# Side-chain swaps in a minibinder for an Acinetobacter protein

How does a binder fit a surface where greasy side chains lie among hydroxyls and charges of both signs? Covering the first pays, while burying the others without partners costs. That is the problem at a mostly helical site on the surface-adhesin protein E-like domain-containing protein of Acinetobacter.

The target, possibly one domain of that protein: MKKYLLASLMIIYGNSYANTDYHPDDYSYQDIIKYREMINTIPNDKFLKSLSSLYAISPEINKTTTLRPNDIILKTDNTVTVWFTRKLLKDDSLTYPIKLRTGDKVKQQYNIDCYNYRSALLNTIVYRGHSVLTSHKESYESYNDITPQTVLASVATRACIFQAALERKKLLISE

The starting 81-residue minibinder: MIKVIDDPEELIKFLKRLEKKAIKKYDKNGDGYIDPQFQHRLVLVALLLLMFPDEETAEKMAKKYKGDKKIVDLIKEVQDE

Folding the sequences together gives this model.
Amino acid sequence: MKKYLLASLMIIYGNSYANTDYHPDDYSYQDIIKYREMINTIPNDKFLKSLSSLYAISPEINKTTTLRPNDIILKTDNTVTVWFTRKLLKDDSLTYPIKLRTGDKVKQQYNIDCYNYRSALLNTIVYRGHSVLTSHKESYESYNDITPQTVLASVATRACIFQAALERKKLLISE
Amino acid sequence: MIKVIDDPEELIKFLKRLEKKAIKKYDKNGDGYIDPQFQHRLVLVALLLLMFPDEETAEKMAKKYKGDKKIVDLIKEVQDE
């Protein structure tokens, strides 16, 4: 039952990603390497002084999806844990057993491997207002390639830039 | 030439102007949104380039990442206004 709901949510939100001229290679592993190089090239004093500017970035990734900088948690193996929220813009009667309504929020937790550019879904929570309609925790971490032109790809790119910045901050402060 | 911004508050203000300019220039259907991947990358690249200590270093990094040329051109356009 919970696996059935999870699969339905993944299909609906994975397939509803905006139609765009974006090509998959624009968010390749090489792009994340490039942005990581930029972060590590900024002089220490300027980086520390300006780090707060990263946290001022709008949490909106697109019309329906938010990823707040504070919801990106550094891990120890080039991995970050992220929570991001997707808001439904219209009723969705295709989801079973939970019928989603306009304004419902789907909050998902992923581990993102910024080194291999893969992700593992950990948790899915569906809210209506302040109430939890359903939640599902995965039994194990299953890493999969990040599908291009999806909300997850945009989430991963932001998360891995923050991973690089947080890692650099951690190293600079501990010395 | 890219003009770096030393003040974090000035940098945030510029990023907001840059986003507004991008929406005005590229919002083809008038719904107030542009390609979310482009908008996302625009903000990240602009933030990173403008954090460099001087214009020459920022220009060097901008040229090294040629795939971001459209973004670099927009940054310069907004700075020249």
């Amino acid at each position: 039952m919970k696996k059935y709901l999870l699969a339905s949510l993944m299909i609906i939100y994975g397939n509803s990603y905006a139609n765009t001229d974006y090509h998959p290679d624009d968010y390749s592993y090489q792009d994340i390497i490039k942005y990581r190089e930029m972060i590590n090239t900024i002089p220490n004093d300027k980086f520390l002084k300006s780090l707060s500017s990263l946290y001022a970035i709008s949490p909106e990734i697109n019309k329906t999806t938010t990823l707040r900088p504070n919801d990106i948690i550094l891990k120890t193996d080039n991995t970050v844990t992220v929570w991001f929220t997707r808001k439904l813009l219209k009723d969705d009667s295709l989801t079973y057993p939970i019928k989603l309504r306009t304004g419902d929020k789907v909050k998902q937790q992923y581990n993102i491997d910024c080194y291999n550019y893969r992700s593992a879904l950990l948790n899915t929570i569906v809210y209506r207002g302040h109430s939890v309609l359903t939640s599902h925790k995965e039994s194990y971490e299953s890493y999969n390639d990040i599908t291009p032109q999806t909300v997850l790809a945009s989430v991963a790119t932001r998360a891995c830039i923050f991973q690089a910045a947080l890692e650099r901050k951690k190293l600079l402060i501990s010395e | 030439m890219i003009k770096v911004i030393d003040d974090p508050e000035e940098l945030i203000k510029f990023l907001k102007r840059l986003e507004k300019k991008a929406i005005k220039k590229y919002d083809k259907n008038g719904d107030g949104y542009i390609d979310p991947q482009f908008q996302h990358r625009l903000v990240l690249v602009a933030l990173l380039l403008l954090m460099f200590p001087d214009e020459e270093t920022a220009e060097k990094m901008a040229k090294k990442y040629k795939g971001d040329k459209k973004i670099v051109d927009l940054i310069k356009e907004v700075q020249d206004e």

All structures and binding outcomes here come from a predictive model and its scoring, not from experiments.

## V45D

What happens when a valine in the binder's second helix becomes aspartate?

Prediction: A large predicted gain. The starting design cannot be placed reliably, whereas the new D45 forms a salt bridge with target K34 and a hydrogen bond to target Y35. These pairings probably anchor the helix, and the swap is kept.

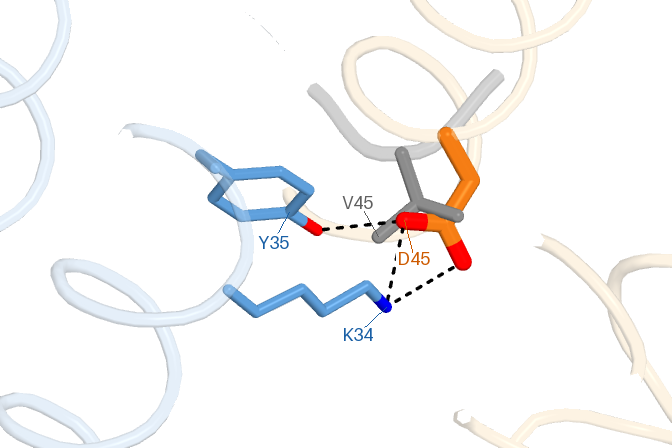
V45D beside target K34 and Y35, with the old side chain gray, the new one orange and target residues blue. Throughout, dashed lines are the polar contacts of just the one model drawn; a bond that most other predictions lack is treated as absent in the text.

## P8D, P36G and R41F

What if two prolines and an arginine change together?

Prediction: This mutant scores below the best design so far. D8 adds a hydrogen bond to target S50, but G36 only grazes target N62, and F41 trades a salt bridge with target D31 for packing against target Y27 and T157. No single swap can be blamed.

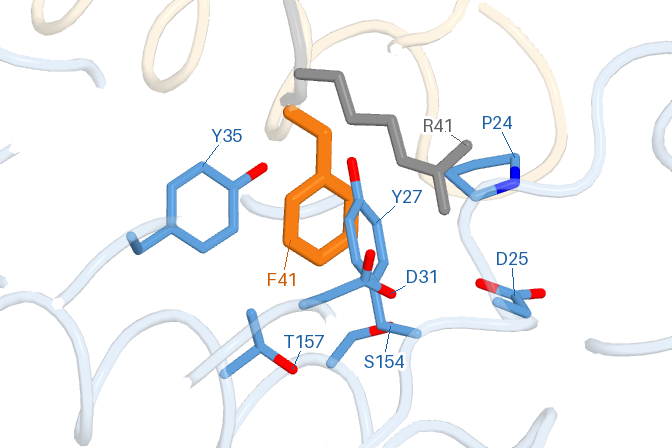
R41F with target Y27, D31 and T157.

## V43W

How does tryptophan fare at binder position 43?

Prediction: The score is essentially unchanged. Valine touches target I57, and tryptophan also reaches target A56, to no evident benefit. Valine stays.

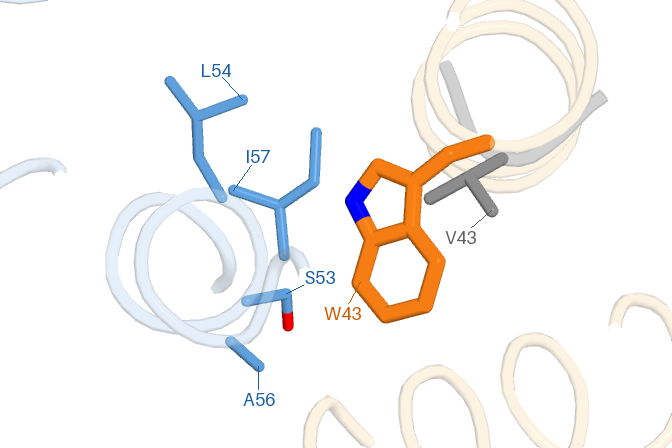
V43W near target A56 and I57.

## L44K

Can lysine stand in for leucine 44?

Prediction: Predicted affinity is far lower. L44 nestles against target Y35, I57 and I161, and the mutant has no dependable placement. A charge is probably costly in such nonpolar surroundings.

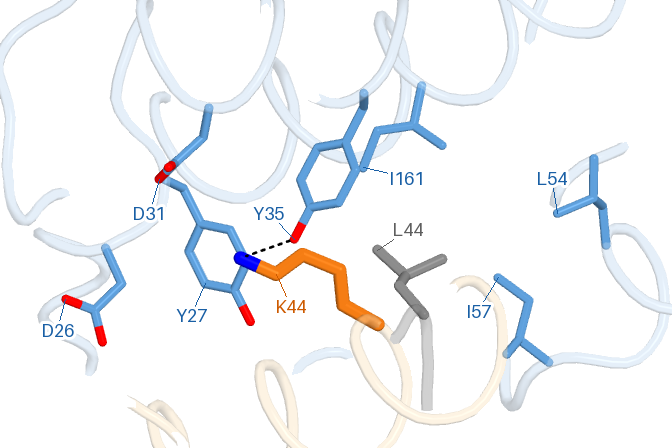
L44K among target Y35, I57 and I161.

## D35E and L48R

What about a longer acid in a loop, plus arginine at 48?

Prediction: The pair is predicted to destabilize the complex greatly, leaving its arrangement uncertain. Binder D35 has no consistent partner, while L48 rests on target Y35, M38 and I39. That makes arginine the likelier cause, though it is not tested alone.

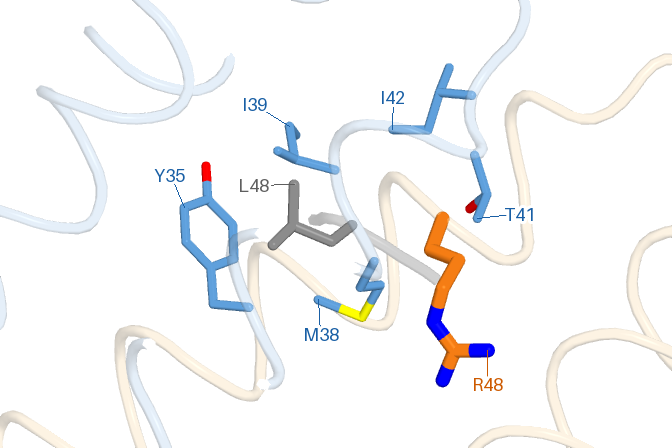
L48R beside target Y35, M38 and I39.

## L44K and L49H

Does lysine 44 behave differently alongside histidine 49?

Prediction: Again, a large predicted loss. The original leucines cover target Y35, I57, I161 and M38, and without them the model finds no convincing fit. L44K does this alone, so histidine's effect is unclear.

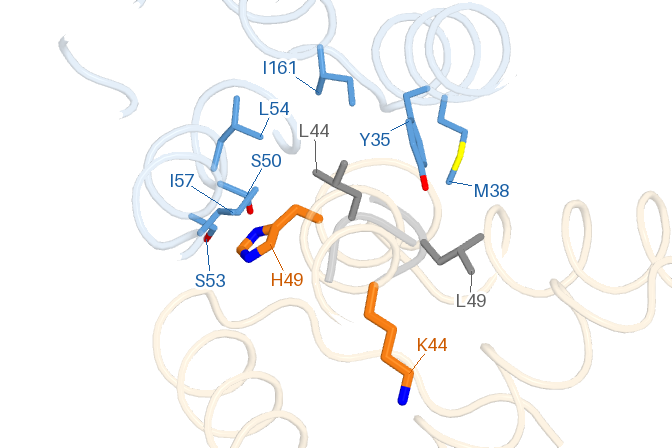
L49H and L44K laid onto the earlier design's pose, with target Y35, M38, I57 and I161.

## L50R

What does arginine do at binder position 50?

Prediction: The mutant scores about level with the best design so far. L50 only brushes target K46 and arginine finds no lasting partner, suggesting a peripheral position. Binder D6 loses its salt bridge to target K49, and the swap is not kept.

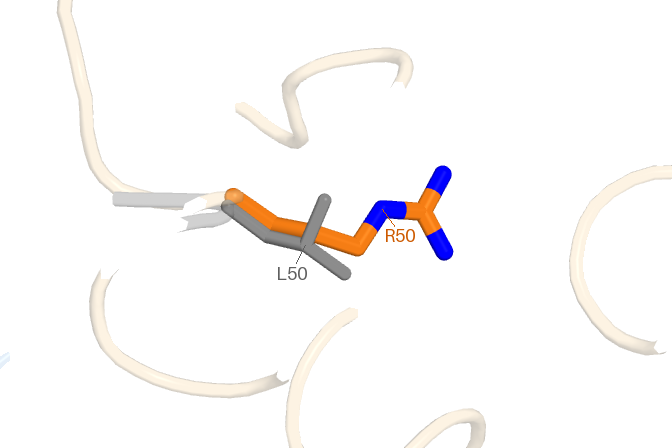
L50R, with no target residue near enough to draw.

## Q37A and L48N

How do alanine 37 and asparagine 48 perform together?

Prediction: They are far inferior by the score, with no reliable binding geometry. Binder Q37 has only glancing contacts, so the likelier cost is a polar amide replacing leucine against target Y35, M38 and I39.

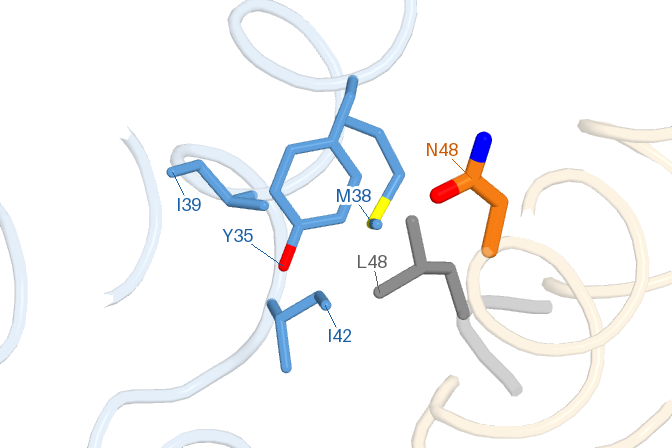
L48N with target Y35, M38, I39 and I42.

## L49F

What if leucine 49 becomes aromatic?

Prediction: Predicted affinity is lower. Both side chains lie against target M38, so the contacts do not explain the drop.

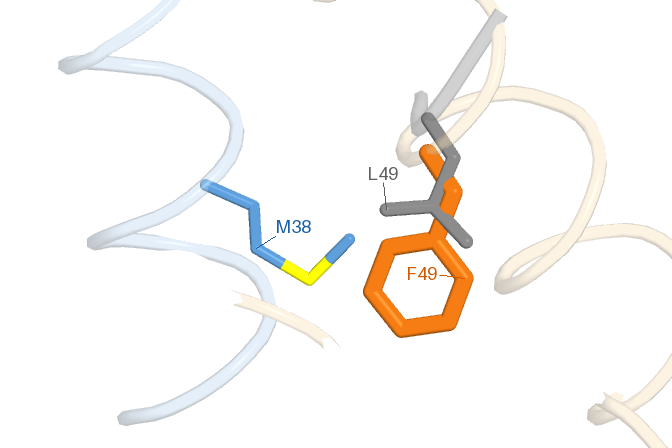
L49F next to target M38.

## L48T

How does threonine compare with leucine at 48?

Prediction: It is inferior by the score. Threonine keeps contact with target M38 but loses Y35 and I39, probably because it is too short to span that patch.

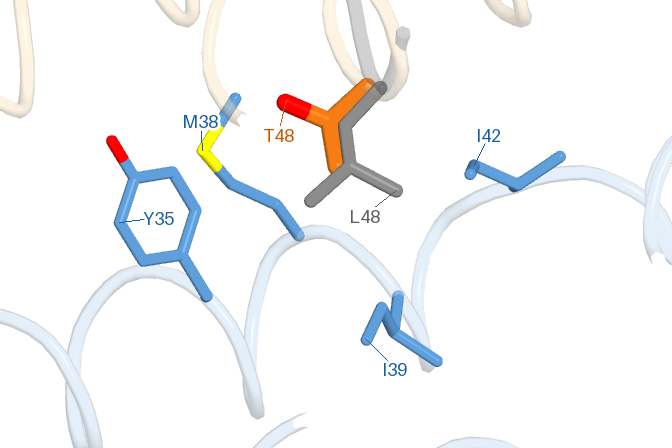
L48T facing target Y35, M38 and I39.

## I12T

And threonine at 12, in the binder's first helix?

Prediction: This mutant scores above the best design so far. Isoleucine simply touches target S53 and A56, while threonine keeps the alanine contact and hydrogen-bonds to the serine. Pairing two hydroxyls plausibly helps, and T12 carries forward with D45.

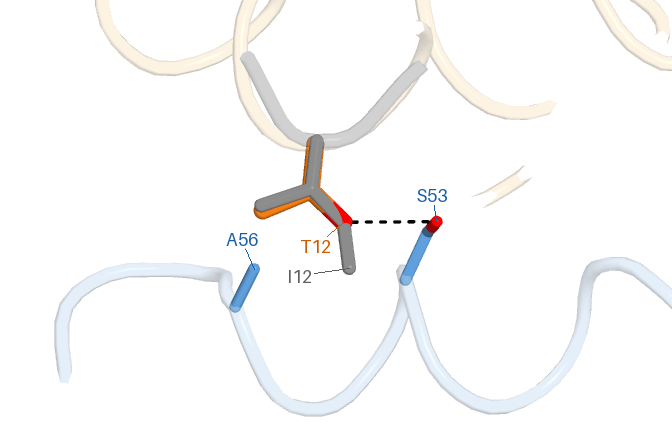
I12T beside target S53 and A56.

## D35G, R41L and L44R

What if arginine and leucine trade places while a loop gains glycine?

Prediction: A large predicted loss. The binder shifts, and G35, like the aspartate before it, only skims the target. L41 gives up the salt bridge to target D31, and R44 retains target Y35 but loses I161. Binder D45 also loses its salt bridge and hydrogen bond, so the disruption extends beyond the swaps.

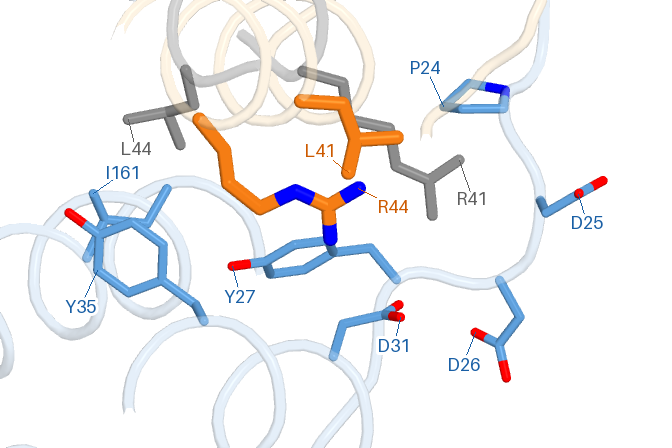
R41L and L44R with target Y27, D31, Y35 and I161.

## Q37V, D45K and Y65L

What follows from a charge reversal and two aliphatic replacements?

Prediction: The mutant scores far below the best design so far. V37 and L65 lose hydrogen bonds to target S154 and E37, respectively. K45 holds neither target K34 nor Y35, and repulsion between the lysines may contribute.

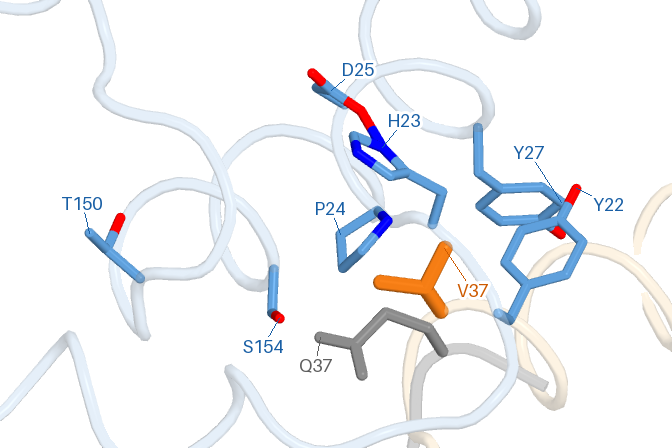
Q37V near target Y22, Y27 and S154.

## H40L and Y65F

What happens when binder positions 40 and 65 shed their polar groups?

Prediction: Predicted affinity is much higher, and both swaps are kept. L40 still touches target R158 but leaves Y27. F65, in the third helix, stays against target K34, E37 and M38 without tyrosine's hydrogen bond to E37. Elsewhere, binder Y33 gains a hydrogen bond to target E60, and binder L48 reaches target I42. The interface may settle more snugly, but neither swap can take sole credit.

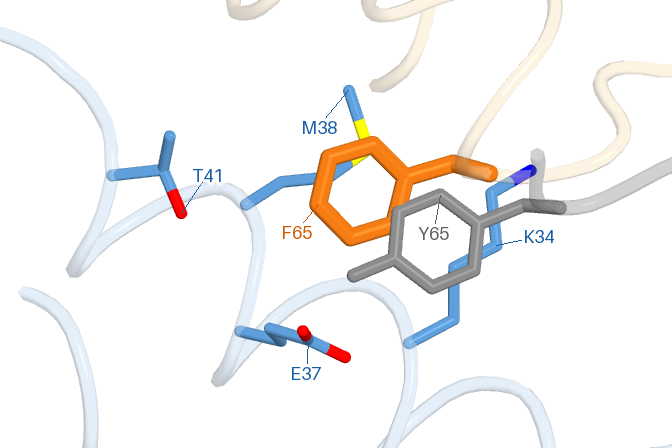
Y65F against target K34, E37 and M38.

## R41E and M61A

How do glutamate 41 and alanine 61 fare?

Prediction: They are predicted to destabilize the complex. Where R41 forms a salt bridge with target D31, E41 brings two negative charges together. Binder M61 hardly reaches target T41, so repulsion seems the likelier explanation.

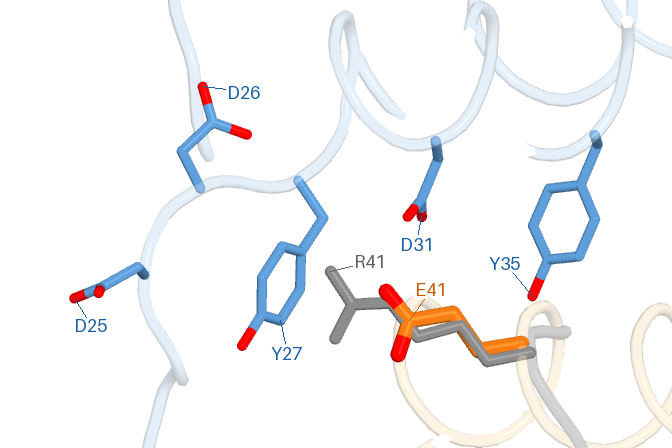
R41E with target D31 and Y35.

## V43W with T12, L40 and F65 in place

Does tryptophan 43 act differently in this background?

Prediction: Predicted affinity holds about steady. Beyond valine's contact with target I57, tryptophan touches target A56 and hydrogen-bonds to the backbone of target S53. Losses elsewhere, including binder T12's contact with A56, may offset this. Valine stays.

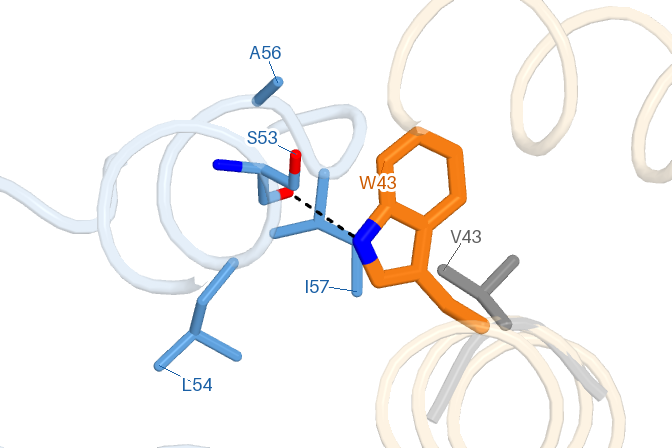
V43W alongside target S53, A56 and I57.

## L11Q, V43W and G67V

What if that tryptophan comes with glutamine 11 and valine 67?

Prediction: The trio is superior by the score and is kept. L11 merely rests on target S53, whereas Q11 hydrogen-bonds to target S50 and S53. W43 repeats its contacts, and position 67 still only grazes target K34. Since tryptophan alone is neutral, glutamine is a plausible source of the gain, though it is not isolated.

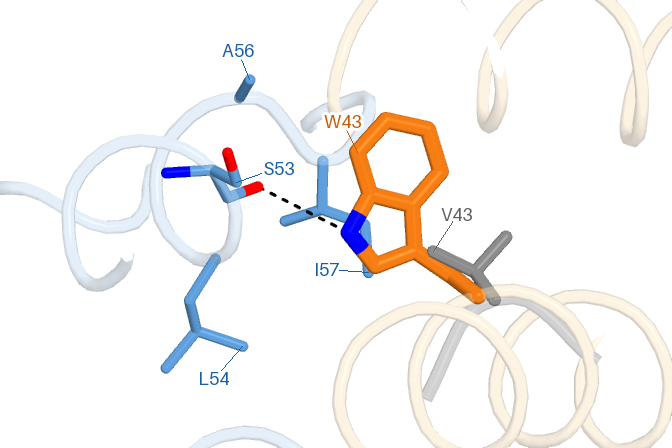
V43W with target S53, L54, A56 and I57.

## The best design overall

The top-ranked design carries L11Q, I12T, H40L, V43W, V45D, Y65F and G67V. It scores far above the start, with a confidently modelled interface.

Its sequence: MIKVIDDPEEQTKFLKRLEKKAIKKYDKNGDGYIDPQFQLRLWLDALLLLMFPDEETAEKMAKKFKVDKKIVDLIKEVQDE

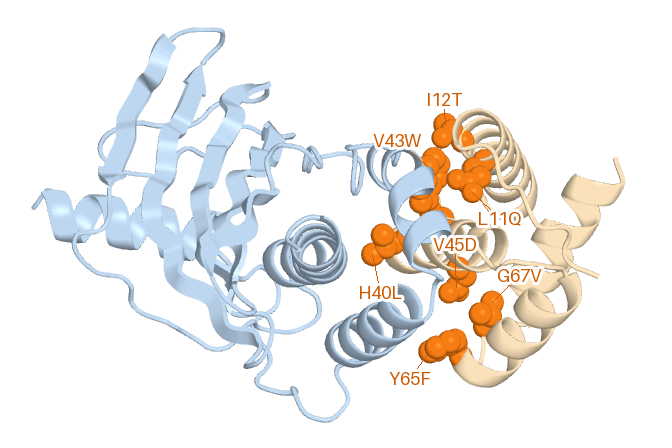
The whole complex, with the target pale blue, the binder pale orange and side chains that differ from the start as orange spheres.

## What this target wants

The predictions favor a hydrophobic center on the binder's second helix: L44 against target Y35 and I161, L48 across target Y35, M38, I39 and I42, and L49 on target M38. Beside it they favor complementary charges, with binder D45 facing target K34 and binder R41 facing target D31.

On the first helix, hydrogen-bonding side chains at 11 and 12 appear to suit target S50 and S53. Nonpolar L40 and F65 are favored as a pair, while binder positions 43 and 50 tolerate the swaps tried. The predictions argue against positive charge at 44, short or polar side chains at 48, phenylalanine at 49, and combinations that break the salt bridges at 41 or 45.